# Side-chain replacements in a nanobody against a GCN5 family acetyltransferase

The surface covered by the nanobody on its target, a GCN5 family acetyltransferase, comprised an aromatic-rich strand, the loops beside it and parts of the adjoining helices, with acidic side chains around the margin. Everything said here about binding, structures and outcomes alike, came from computation rather than measurement.

Target sequence: MTSAYPLPVDFDKVGDYPARAGAGGGYVWDELLEYRVWMHPERGAPDECDGEDYYYPFATYEEAIEFCQSVEGAEEPLALVLQREHLDEPEPGVYRHVTEPRHAEWPVEFLSRPRRTPDTIPNFLADDAPKNRLEPVSEL

Starting nanobody sequence: QLQLVESGGGLVQAGGSMRLSCAASRNLNAFRMGWHRQAPGKQRELVAKILITGTYYADSVKGRFTISRDNTKNTVYLQMNSLKVEDTAVYYCAALSLRDPTYYWGQGTQVTVSS

Backbone model:
């Protein structure tokens, strides 16, 4: 049975990506890079990093959620995604197409958003784009 | 802040075995550990790494190489069996912090597999 959740574009790089990533948002995604479970000593996780939060990377959502449920102090899994281009919302209802690549760290449910194609962002910005406007989640 | 020193390399005949060691200057609880290698004229490539879910290997070494760690000795190992001439390379120990994966590299140890 295959997972419904996307797999990493490069399994060999799981665990090797920089920790820094954009917050949620950007609307579209190009590739799944890894899944992450953040660990919080103040919530009962082991204090591995001098009281600071830290994370473990995973190749699959199934591994990440199983780990998260087996330990204390863990946050729900996040997805690290590559956004080669994304949709910025500098003010509510004002959208900007950004063409600089970035990594973003998303709640896993955001993977239901469109995988980017050349038309995805232009179609969202078109005057007759009714459905994409239902995703003005503040996380953009 | 983390220093890594590889040892155990040398000459070995094809089909033979060799064990590399990587001694760390501090305990490894806050790090993800791996081995990489670089053959002459080629780019450095992943050989093996340890994640919380288990061990991961490059396809070219799967079934022949085993990575392990001994936290009581602050040491990571690479057991290499059924060695082939194409395994000839400088082997590097690598560590990545759990908070911010900045690579720490050892100086490397030469492995030469002769036919």
């Amino acid at each position: 049975m295959t997972s419904a959740y996307p797999l990493p574009v490069d399994f060999d790089k799981v665990g090797d990506y920089p920790a820094r990533a954009g917050a949620g948002g950007g609307y579209v995604w190009d590739e799944l890079l890894e899944y992450r479970v953040w660990m919080h000593p103040e919530r009962g996780a082991p204090d591995e990093c001098d009281g600071e939060d830290y994370y473990y990377p995973f190749a699959t959502y199934e591994e990440a959620i199983e780990f998260c449920q087996s330990v204390e102090g863990a946050e729900e899994p996040l997805a690290l995604v590559l956004q080669r281009e994304h949709l910025d919302e500098p003010e509510p209802g004002v959208y900007r197409h950004v063409t600089e690549p970035r990594h973003a760290e998303w709640p896993v449910e955001f993977l239901s958003r469109p995988r980017r194609t050349p038309d995805t962002i232009p179609n969202f910005l078109a005057d007759d784009a009714p459905k994409n406007r239902l995703e003005p989640v503040s996380e953009l | 802040q983390l220093q890594l020193v590889e040892s155990g390399g040398g000459l070995v005949q094809a089909g033979g075995s060799m064990r590399l060691s990587c001694a760390a200057s501090r305990n490894l609880n806050a790090f993800r550990m791996g081995w990489h290698r670089q053959a002459p004229g080629k780019q450095r490539e992943l050989v093996a790494k340890i994640l919380i879910t288990g061990t991961y290997y490059a396809d070219s070494v799967k079934g022949r190489f085993t990575i392990s760690r001994d936290n009581t000795k602050n040491t990571v190992y690479l057991q290499m069996n059924s060695l082939k001439v194409e395994d000839t390379a400088v082997y590097y120990c690598a560590a990545l912090s759990l908070r911010d994966p900045t690579y720490y590299w050892g100086q490397g140890t030469q492995v030469t597999v002769s036919s």

Residues were numbered sequentially along each chain, not by an antibody scheme. Each step applied replacements to the baseline, the best binder design up to that point.

## Step 1: p.Leu51Thr + p.Leu98Tyr

Binder Leu51, in CDR2, grazed target Val14 and Pro57. Leu98, in CDR3, lay against target Tyr54 and Tyr56 and shared a backbone hydrogen bond with Tyr55. The model suggested that p.Leu51Thr + p.Leu98Tyr left affinity for the target far lower than before.

No reliable pose emerged, and the baseline stood. Tyrosine may have been too bulky beside the target's rings, although the more polar Thr51 could also have contributed.

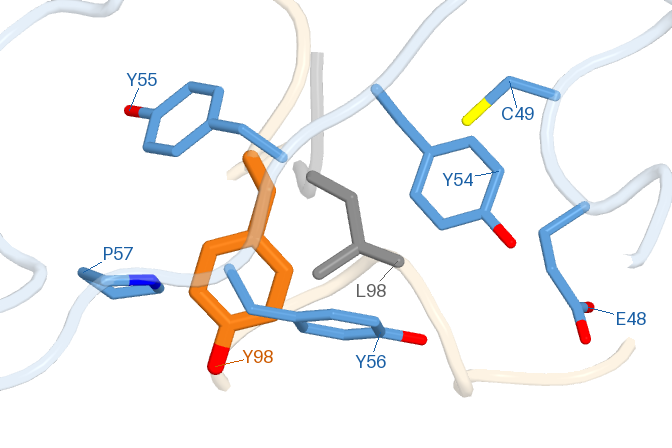
Close-up of p.Leu98Tyr, with the old side chain in gray, the new one in orange and target residues, including Tyr54, Tyr55 and Tyr56, in blue. Here and below, any dashes link polar atoms that lie close in one sampled model; the text follows the consensus of the predictions, so the two can differ.

## Step 2: p.Ala30Val + p.Arg99Lys

Binder Ala30, in CDR1, lightly touched target Glu48 and Cys49. Arg99, in CDR3, rested on target Cys49, Glu52 and Tyr54 and hydrogen-bonded to the Asp53 backbone. Predicted binding after p.Ala30Val + p.Arg99Lys deteriorated sharply.

The binder could not be placed with confidence, and both replacements were dropped. Lysine keeps arginine's charge but lacks its flat, hydrogen-bonding guanidinium group, a possible cause that could not be separated from the added bulk at position 30.

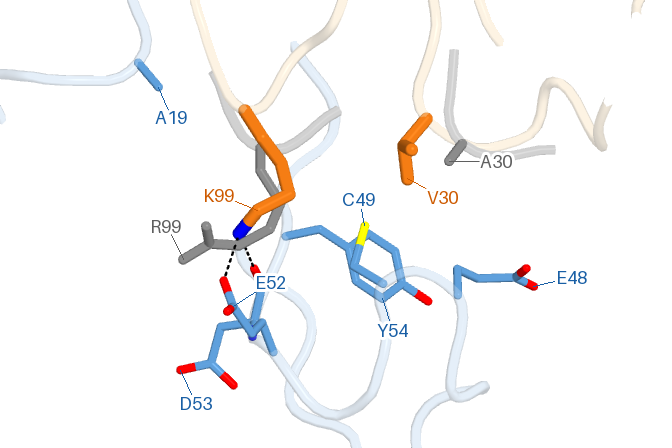
Close-up of p.Ala30Val + p.Arg99Lys with target Glu48, Cys49, Glu52, Asp53 and Tyr54.

## Step 3: p.Asn29Leu + p.Arg99Lys

Binder Asn29, in CDR1, only brushed target Glu48, while Arg99 lay along the target loop bearing Cys49 and Glu52. In summary, p.Asn29Leu + p.Arg99Lys was predicted to be a large setback.

Again there was no dependable pose, and the baseline was kept. A similar result with a different partner cast suspicion on Lys99 without isolating it.

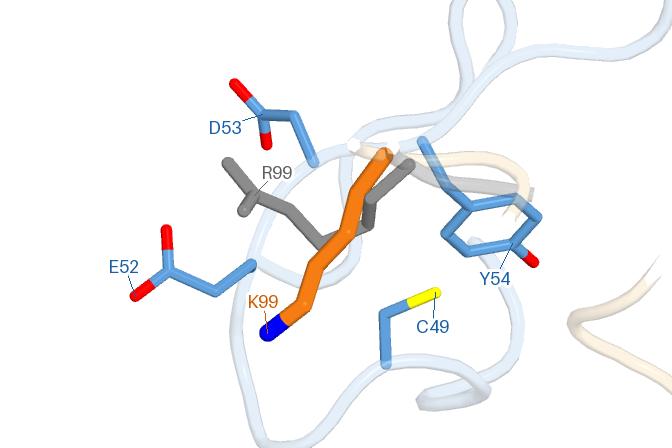
Close-up of p.Arg99Lys with target Cys49, Glu52, Asp53 and Tyr54.

## Step 4: p.Asn29Gly + p.Ile52Asp

Binder Ile52, in CDR2, nestled against target Tyr56, Phe58 and Phe67, whereas Asn29 sat at the fringe near target Glu48. According to the model, p.Asn29Gly + p.Ile52Asp left affinity much lower than before.

The pair yielded no credible complex and was discarded. Pressing a carboxylate into an aromatic cluster would cost it its hydration with little in return, making Asp52 the likelier cause, though glycine might also have loosened CDR1.

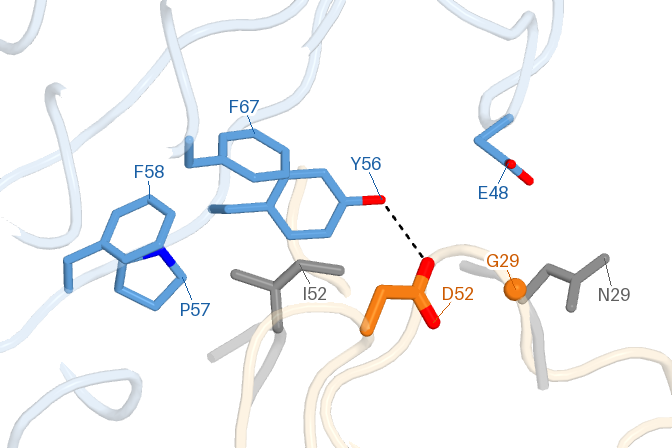
Close-up of p.Asn29Gly + p.Ile52Asp with target Glu48, Tyr56, Phe58 and Phe67.

## Step 5: p.Thr53Ser + p.Tyr103Arg

Binder Thr53, in CDR2, contacted target Phe58 and Glu63, and Tyr103, in CDR3, hydrogen-bonded to target Asp16. Modelled binding after p.Thr53Ser + p.Tyr103Arg improved.

Ser53 stayed against target Phe58, Arg103 formed a salt bridge with target Asp16, and binder Leu51 settled onto target Val14. Charge pairing on this acidic surface plausibly explained the gain, but neither replacement was tested alone. Both entered the baseline.

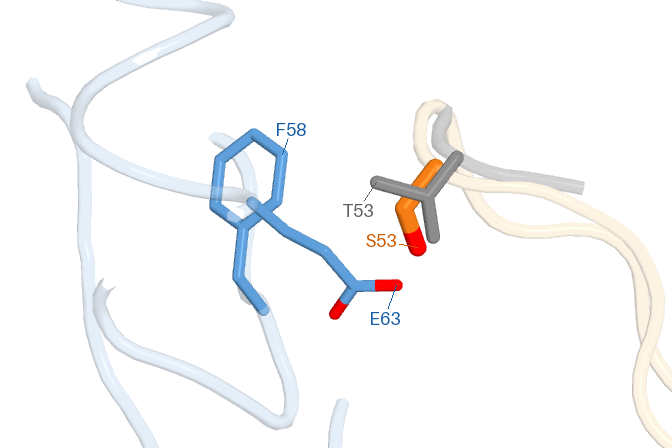
Close-up of p.Thr53Ser with target Phe58 and Glu63.

## Step 6: p.Arg99Lys + p.Asp100Asn

Binder Arg99 now lay against target Cys49, Glu52, Asp53 and Tyr54, still bonded to the Asp53 backbone. Its CDR3 neighbour Asp100 had no consistent target contact. The computed result for p.Arg99Lys + p.Asp100Asn was a major setback.

Lys99 retained target Cys49 and formed a salt bridge with Glu52, but gave up Asp53 and Tyr54. Asn100 just reached target Ala19. The new charge pair apparently did not compensate for arginine's broader contact, and the baseline was unchanged.

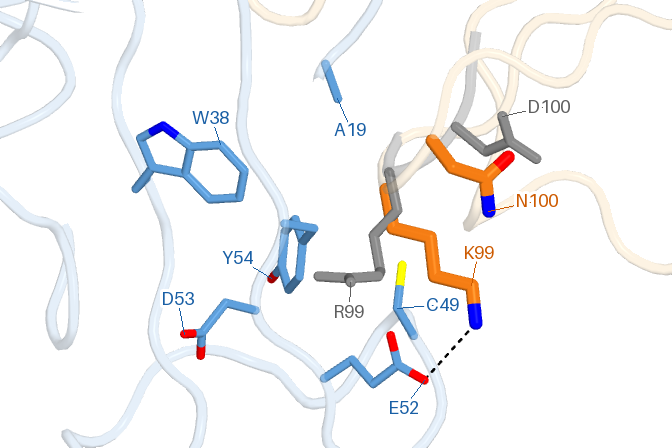
Close-up of p.Arg99Lys + p.Asp100Asn with target Ala19, Cys49, Glu52, Asp53 and Tyr54.

## Step 7: p.Leu96Gly + p.Asp100Asn + p.Pro101Gly

Within the binder's CDR3, Leu96 skimmed target Gly15 and Asp16, Asp100 had no stable target partner, and Pro101 leaned on target Pro18. The model suggested that p.Leu96Gly + p.Asp100Asn + p.Pro101Gly left affinity higher than before.

Asn100 made a backbone-to-backbone hydrogen bond with target Ala19. Gly101 lightly touched target Tyr17, Pro18, Ala19 and Tyr55, while Gly96 made no lasting contact. Elsewhere, binder Arg32 gained packing and a hydrogen bond with target Tyr55, and binder Tyr56 bonded to target Glu63. The binder lost the Lys49 salt bridge to target Asp16, the Leu51 packing against Val14 and the Arg99 bond to Asp53.

The glycines may have let CDR3 reseat itself, although the credit could not be divided. All three replacements were carried forward. The presence of Asn100 here also pointed to Lys99 as the problem in step 6.

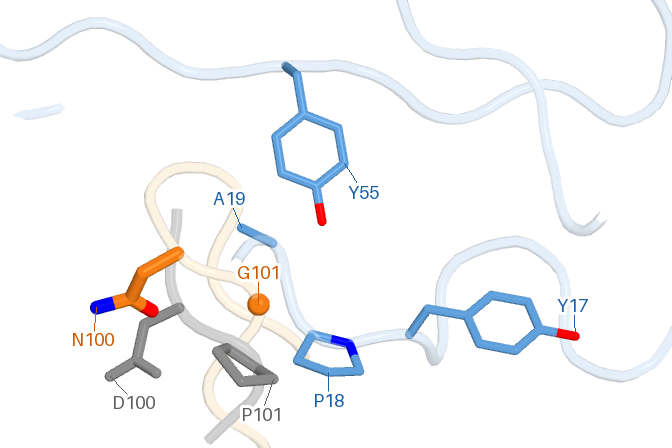
Close-up of p.Asp100Asn + p.Pro101Gly with target Tyr17, Pro18, Ala19 and Tyr55.

## Step 8: p.Arg99Lys + p.Arg103Tyr

Binder Arg99 rested on target Cys49 and Glu52, and Arg103 lay against target Asp16 in a salt bridge. Predicted binding after p.Arg99Lys + p.Arg103Tyr deteriorated.

Lys99 kept the same partners, but Tyr103 offered Asp16 only a hydrogen bond, and binder Arg32 lost its hold on target Tyr55. This was consistent with a benefit from positive charge at position 103, though the lysine confounded the comparison. Neither replacement was retained.

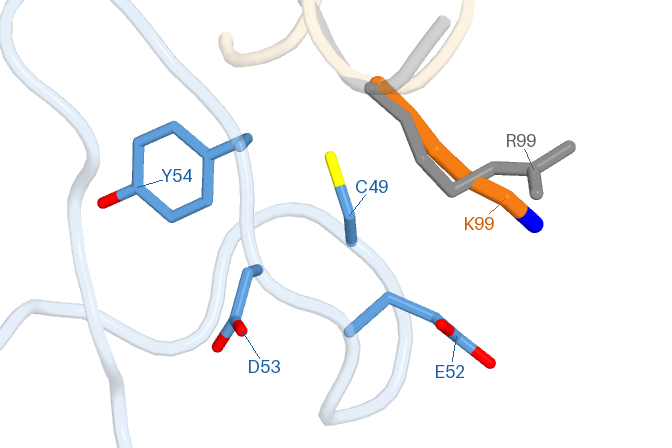
Close-up of p.Arg99Lys with target Cys49, Glu52, Asp53 and Tyr54.

## Step 9: p.Asn29Ile + p.Tyr56Asn

Binder Asn29 grazed target Glu48, and binder Tyr56, in CDR2, hydrogen-bonded to target Glu63. Overall, p.Asn29Ile + p.Tyr56Asn was predicted to be a roughly neutral change.

Ile29 packed against target Glu48, Asn56 had only faint contact with target Phe11 and Asp12, and binder Lys49 regained its salt bridge to target Asp16. Either the bond to Glu63 mattered little or the gains offset its loss. The baseline stood.

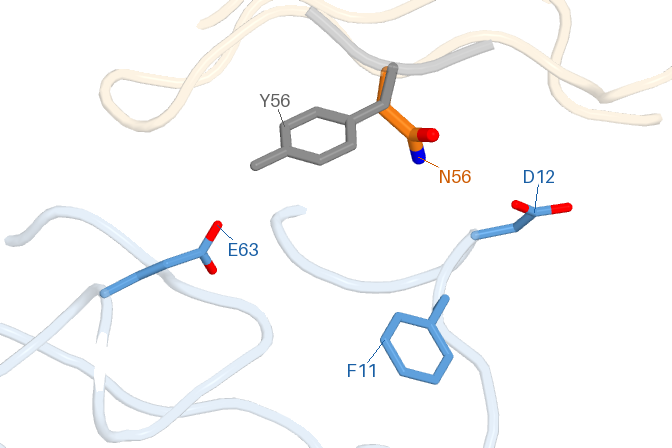
Close-up of p.Tyr56Asn with target Phe11, Asp12 and Glu63.

## Step 10: p.Ser53Asn + p.Leu98Phe

Binder Ser53 sat against target Phe58, and Leu98 against target Tyr54 and Tyr56, with its backbone bonded to Tyr55. The model indicated that p.Ser53Asn + p.Leu98Phe left affinity far lower than before.

The contacts did not explain this. Phe98 preserved the leucine's interactions, Asn53 added packing and a hydrogen bond with target Glu63, and the salt bridge from binder Lys49 returned. Together with step 1, the result hinted that an aromatic ring fitted position 98 poorly. The pair was rejected.

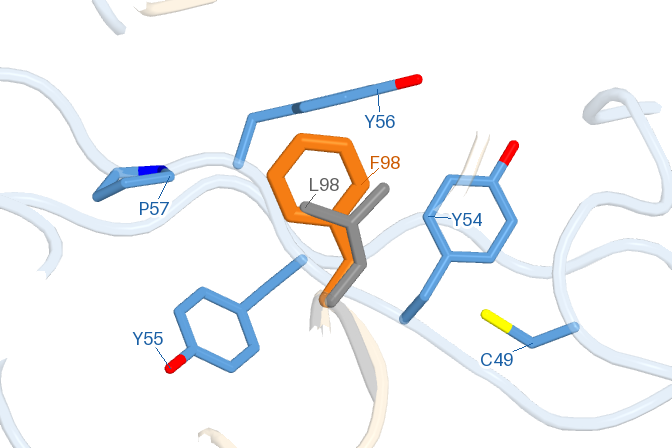
Close-up of p.Leu98Phe with target Cys49, Tyr54, Tyr55, Tyr56 and Pro57.

## Step 11: p.Leu98Trp + p.Arg99Lys

Binder Leu98 and Arg99 together covered the target strand from Tyr54 to Tyr56 and the nearby Cys49 and Glu52. Computed binding after p.Leu98Trp + p.Arg99Lys deteriorated severely.

No trustworthy pose was obtained, and the baseline remained. The large indole may have disrupted backbone pairing with the strand, but Lys99 was already suspect.

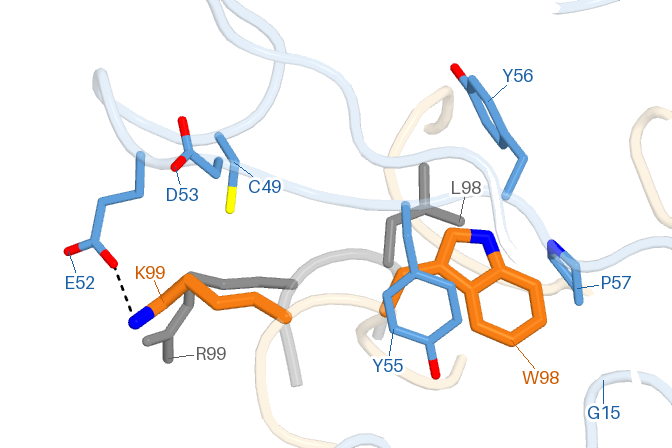
Close-up of p.Leu98Trp + p.Arg99Lys with target Cys49, Glu52, Tyr55 and Tyr56.

## Step 12: p.Arg32Ile + p.Tyr56Leu

Binder Arg32, in CDR1, contacted target Gly15, Tyr55 and Pro57, hydrogen-bonding to Tyr55 and the Gly15 backbone. Binder Tyr56 was bonded to target Glu63. In summary, p.Arg32Ile + p.Tyr56Leu was a predicted improvement.

Those hydrogen bonds disappeared. Ile32 packed against target Gly15 and Pro57, Leu56 brushed target Phe11 and Asp12, and binder Lys49 recovered its salt bridge to target Asp16. A compact nonpolar side chain plausibly suited the glycine and proline surface, though Leu56 may have shared the credit. The salt bridge seemed insufficient alone, having also returned in steps 9 and 10. Both replacements joined the baseline.

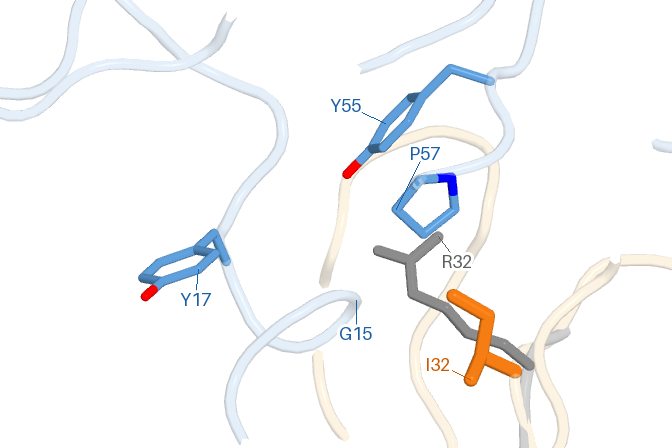
Close-up of p.Arg32Ile with target Gly15, Tyr17, Tyr55 and Pro57.

## Step 13: p.Asn29Leu + p.Ile32Val

Binder Asn29 remained in marginal contact with target Glu48, while Ile32 spanned target Gly15 and Pro57. The model suggested that p.Asn29Leu + p.Ile32Val left affinity much lower than before.

Leu29 still only grazed Glu48, and Val32 kept Pro57 but lost Gly15. Valine, one carbon smaller, may have left a gap, although a cost from Leu29 could not be excluded. Neither was adopted.

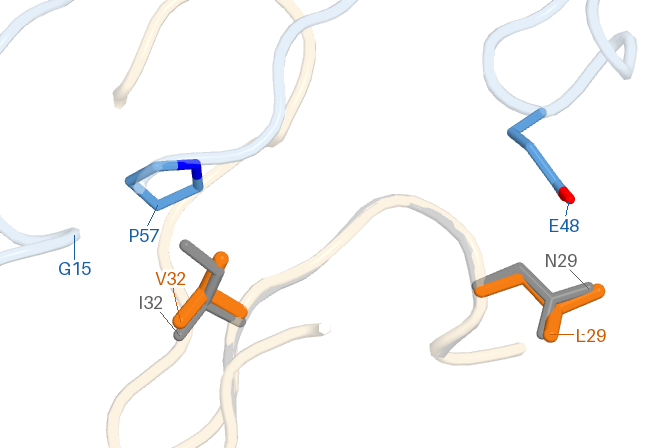
Close-up of p.Asn29Leu + p.Ile32Val with target Gly15, Glu48 and Pro57.

## Step 14: p.Arg99Phe + p.Asn100Tyr + p.Gly101Gln

Binder Arg99 lay on target Cys49 and Glu52, Asn100 paired its backbone with target Ala19, and Gly101 skimmed target Tyr17, Ala19 and Tyr55. Predicted binding after p.Arg99Phe + p.Asn100Tyr + p.Gly101Gln deteriorated greatly.

The complex could not be modelled reliably, and the baseline was kept. Loss of positive charge beside an acidic loop, crowding by larger side chains and reduced backbone freedom were all possible causes.

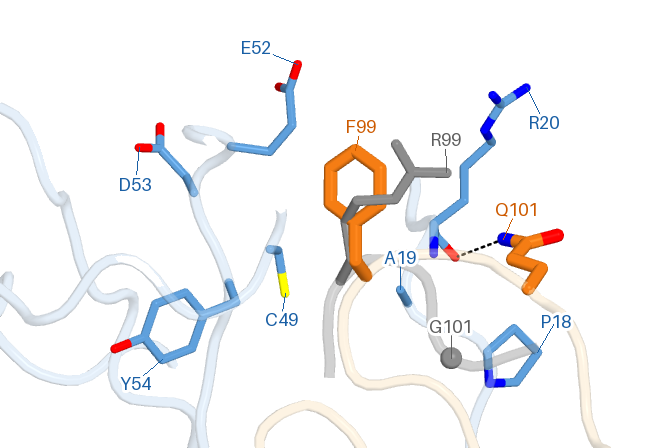
Close-up of p.Arg99Phe + p.Gly101Gln with target Pro18, Ala19, Cys49 and Glu52.

## Step 15: p.Asn29Leu + p.Ser53Gly

Binder Asn29 brushed target Glu48, and Ser53 by now rested against both target Phe58 and Glu63. The computed result for p.Asn29Leu + p.Ser53Gly was a large setback.

Gly53 scarcely reached either partner, and Leu29 stayed marginal. Lost packing at position 53 was a reasonable explanation, but Leu29 had also been present in steps 3 and 13 and might itself have been harmful. The pair was dropped.

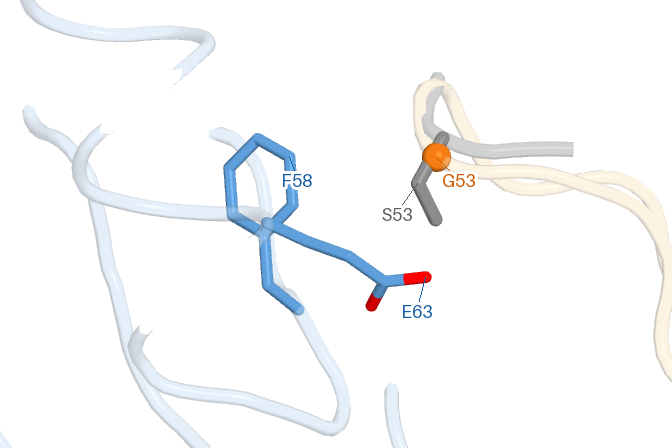
Close-up of p.Ser53Gly with target Phe58 and Glu63.

## Final design and target preferences

The best design was the baseline established in step 12. It had a confidently modelled interface and was predicted to bind far better than the starting nanobody, from which it differed by p.Arg32Ile + p.Thr53Ser + p.Tyr56Leu + p.Leu96Gly + p.Asp100Asn + p.Pro101Gly + p.Tyr103Arg.

Final nanobody sequence: QLQLVESGGGLVQAGGSMRLSCAASRNLNAFIMGWHRQAPGKQRELVAKILISGTLYADSVKGRFTISRDNTKNTVYLQMNSLKVEDTAVYYCAAGSLRNGTRYWGQGTQVTVSS

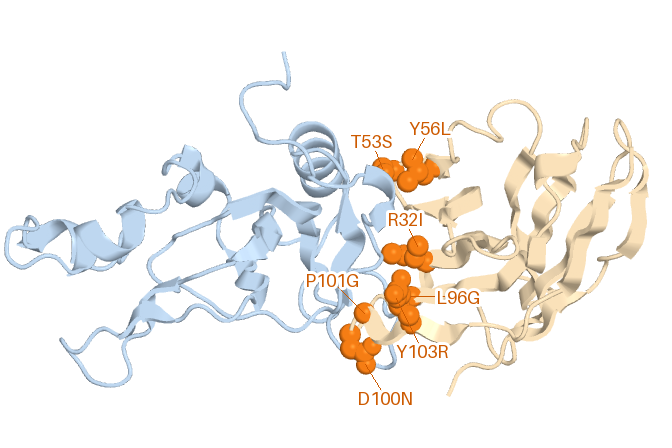
The whole final complex, with the target in pale blue, the binder in pale orange and side chains that differ from the start as orange spheres.

The predictions favored aliphatic binder side chains on the target's nonpolar centre: Ile32 on Gly15 and Pro57, Ile52 on Tyr56, Phe58 and Phe67, and Leu98 on Tyr54 and Tyr56, with its backbone bonded to Tyr55. A small Ser53 fitted against target Phe58 and Glu63, and framework Leu46 rested on target Asp12.

At the acidic margin they favored positive charge. Binder Lys49 and Arg103 both paired with target Asp16, Lys49 also bonded to the target backbone at Asp12 and Val14, and Arg99 lay on target Cys49 and Glu52. The preferred CDR3 had glycines at 96 and 101, with the Asn100 backbone bonded to target Ala19.

The predictions disfavored designs with an aromatic residue at binder position 98, lysine or phenylalanine at 99, aspartate at 52, valine at 32, glycine or asparagine at 53, leucine at 29, or bulkier residues at 100 and 101. Because every replacement was tested alongside others, each of these preferences remained an inference.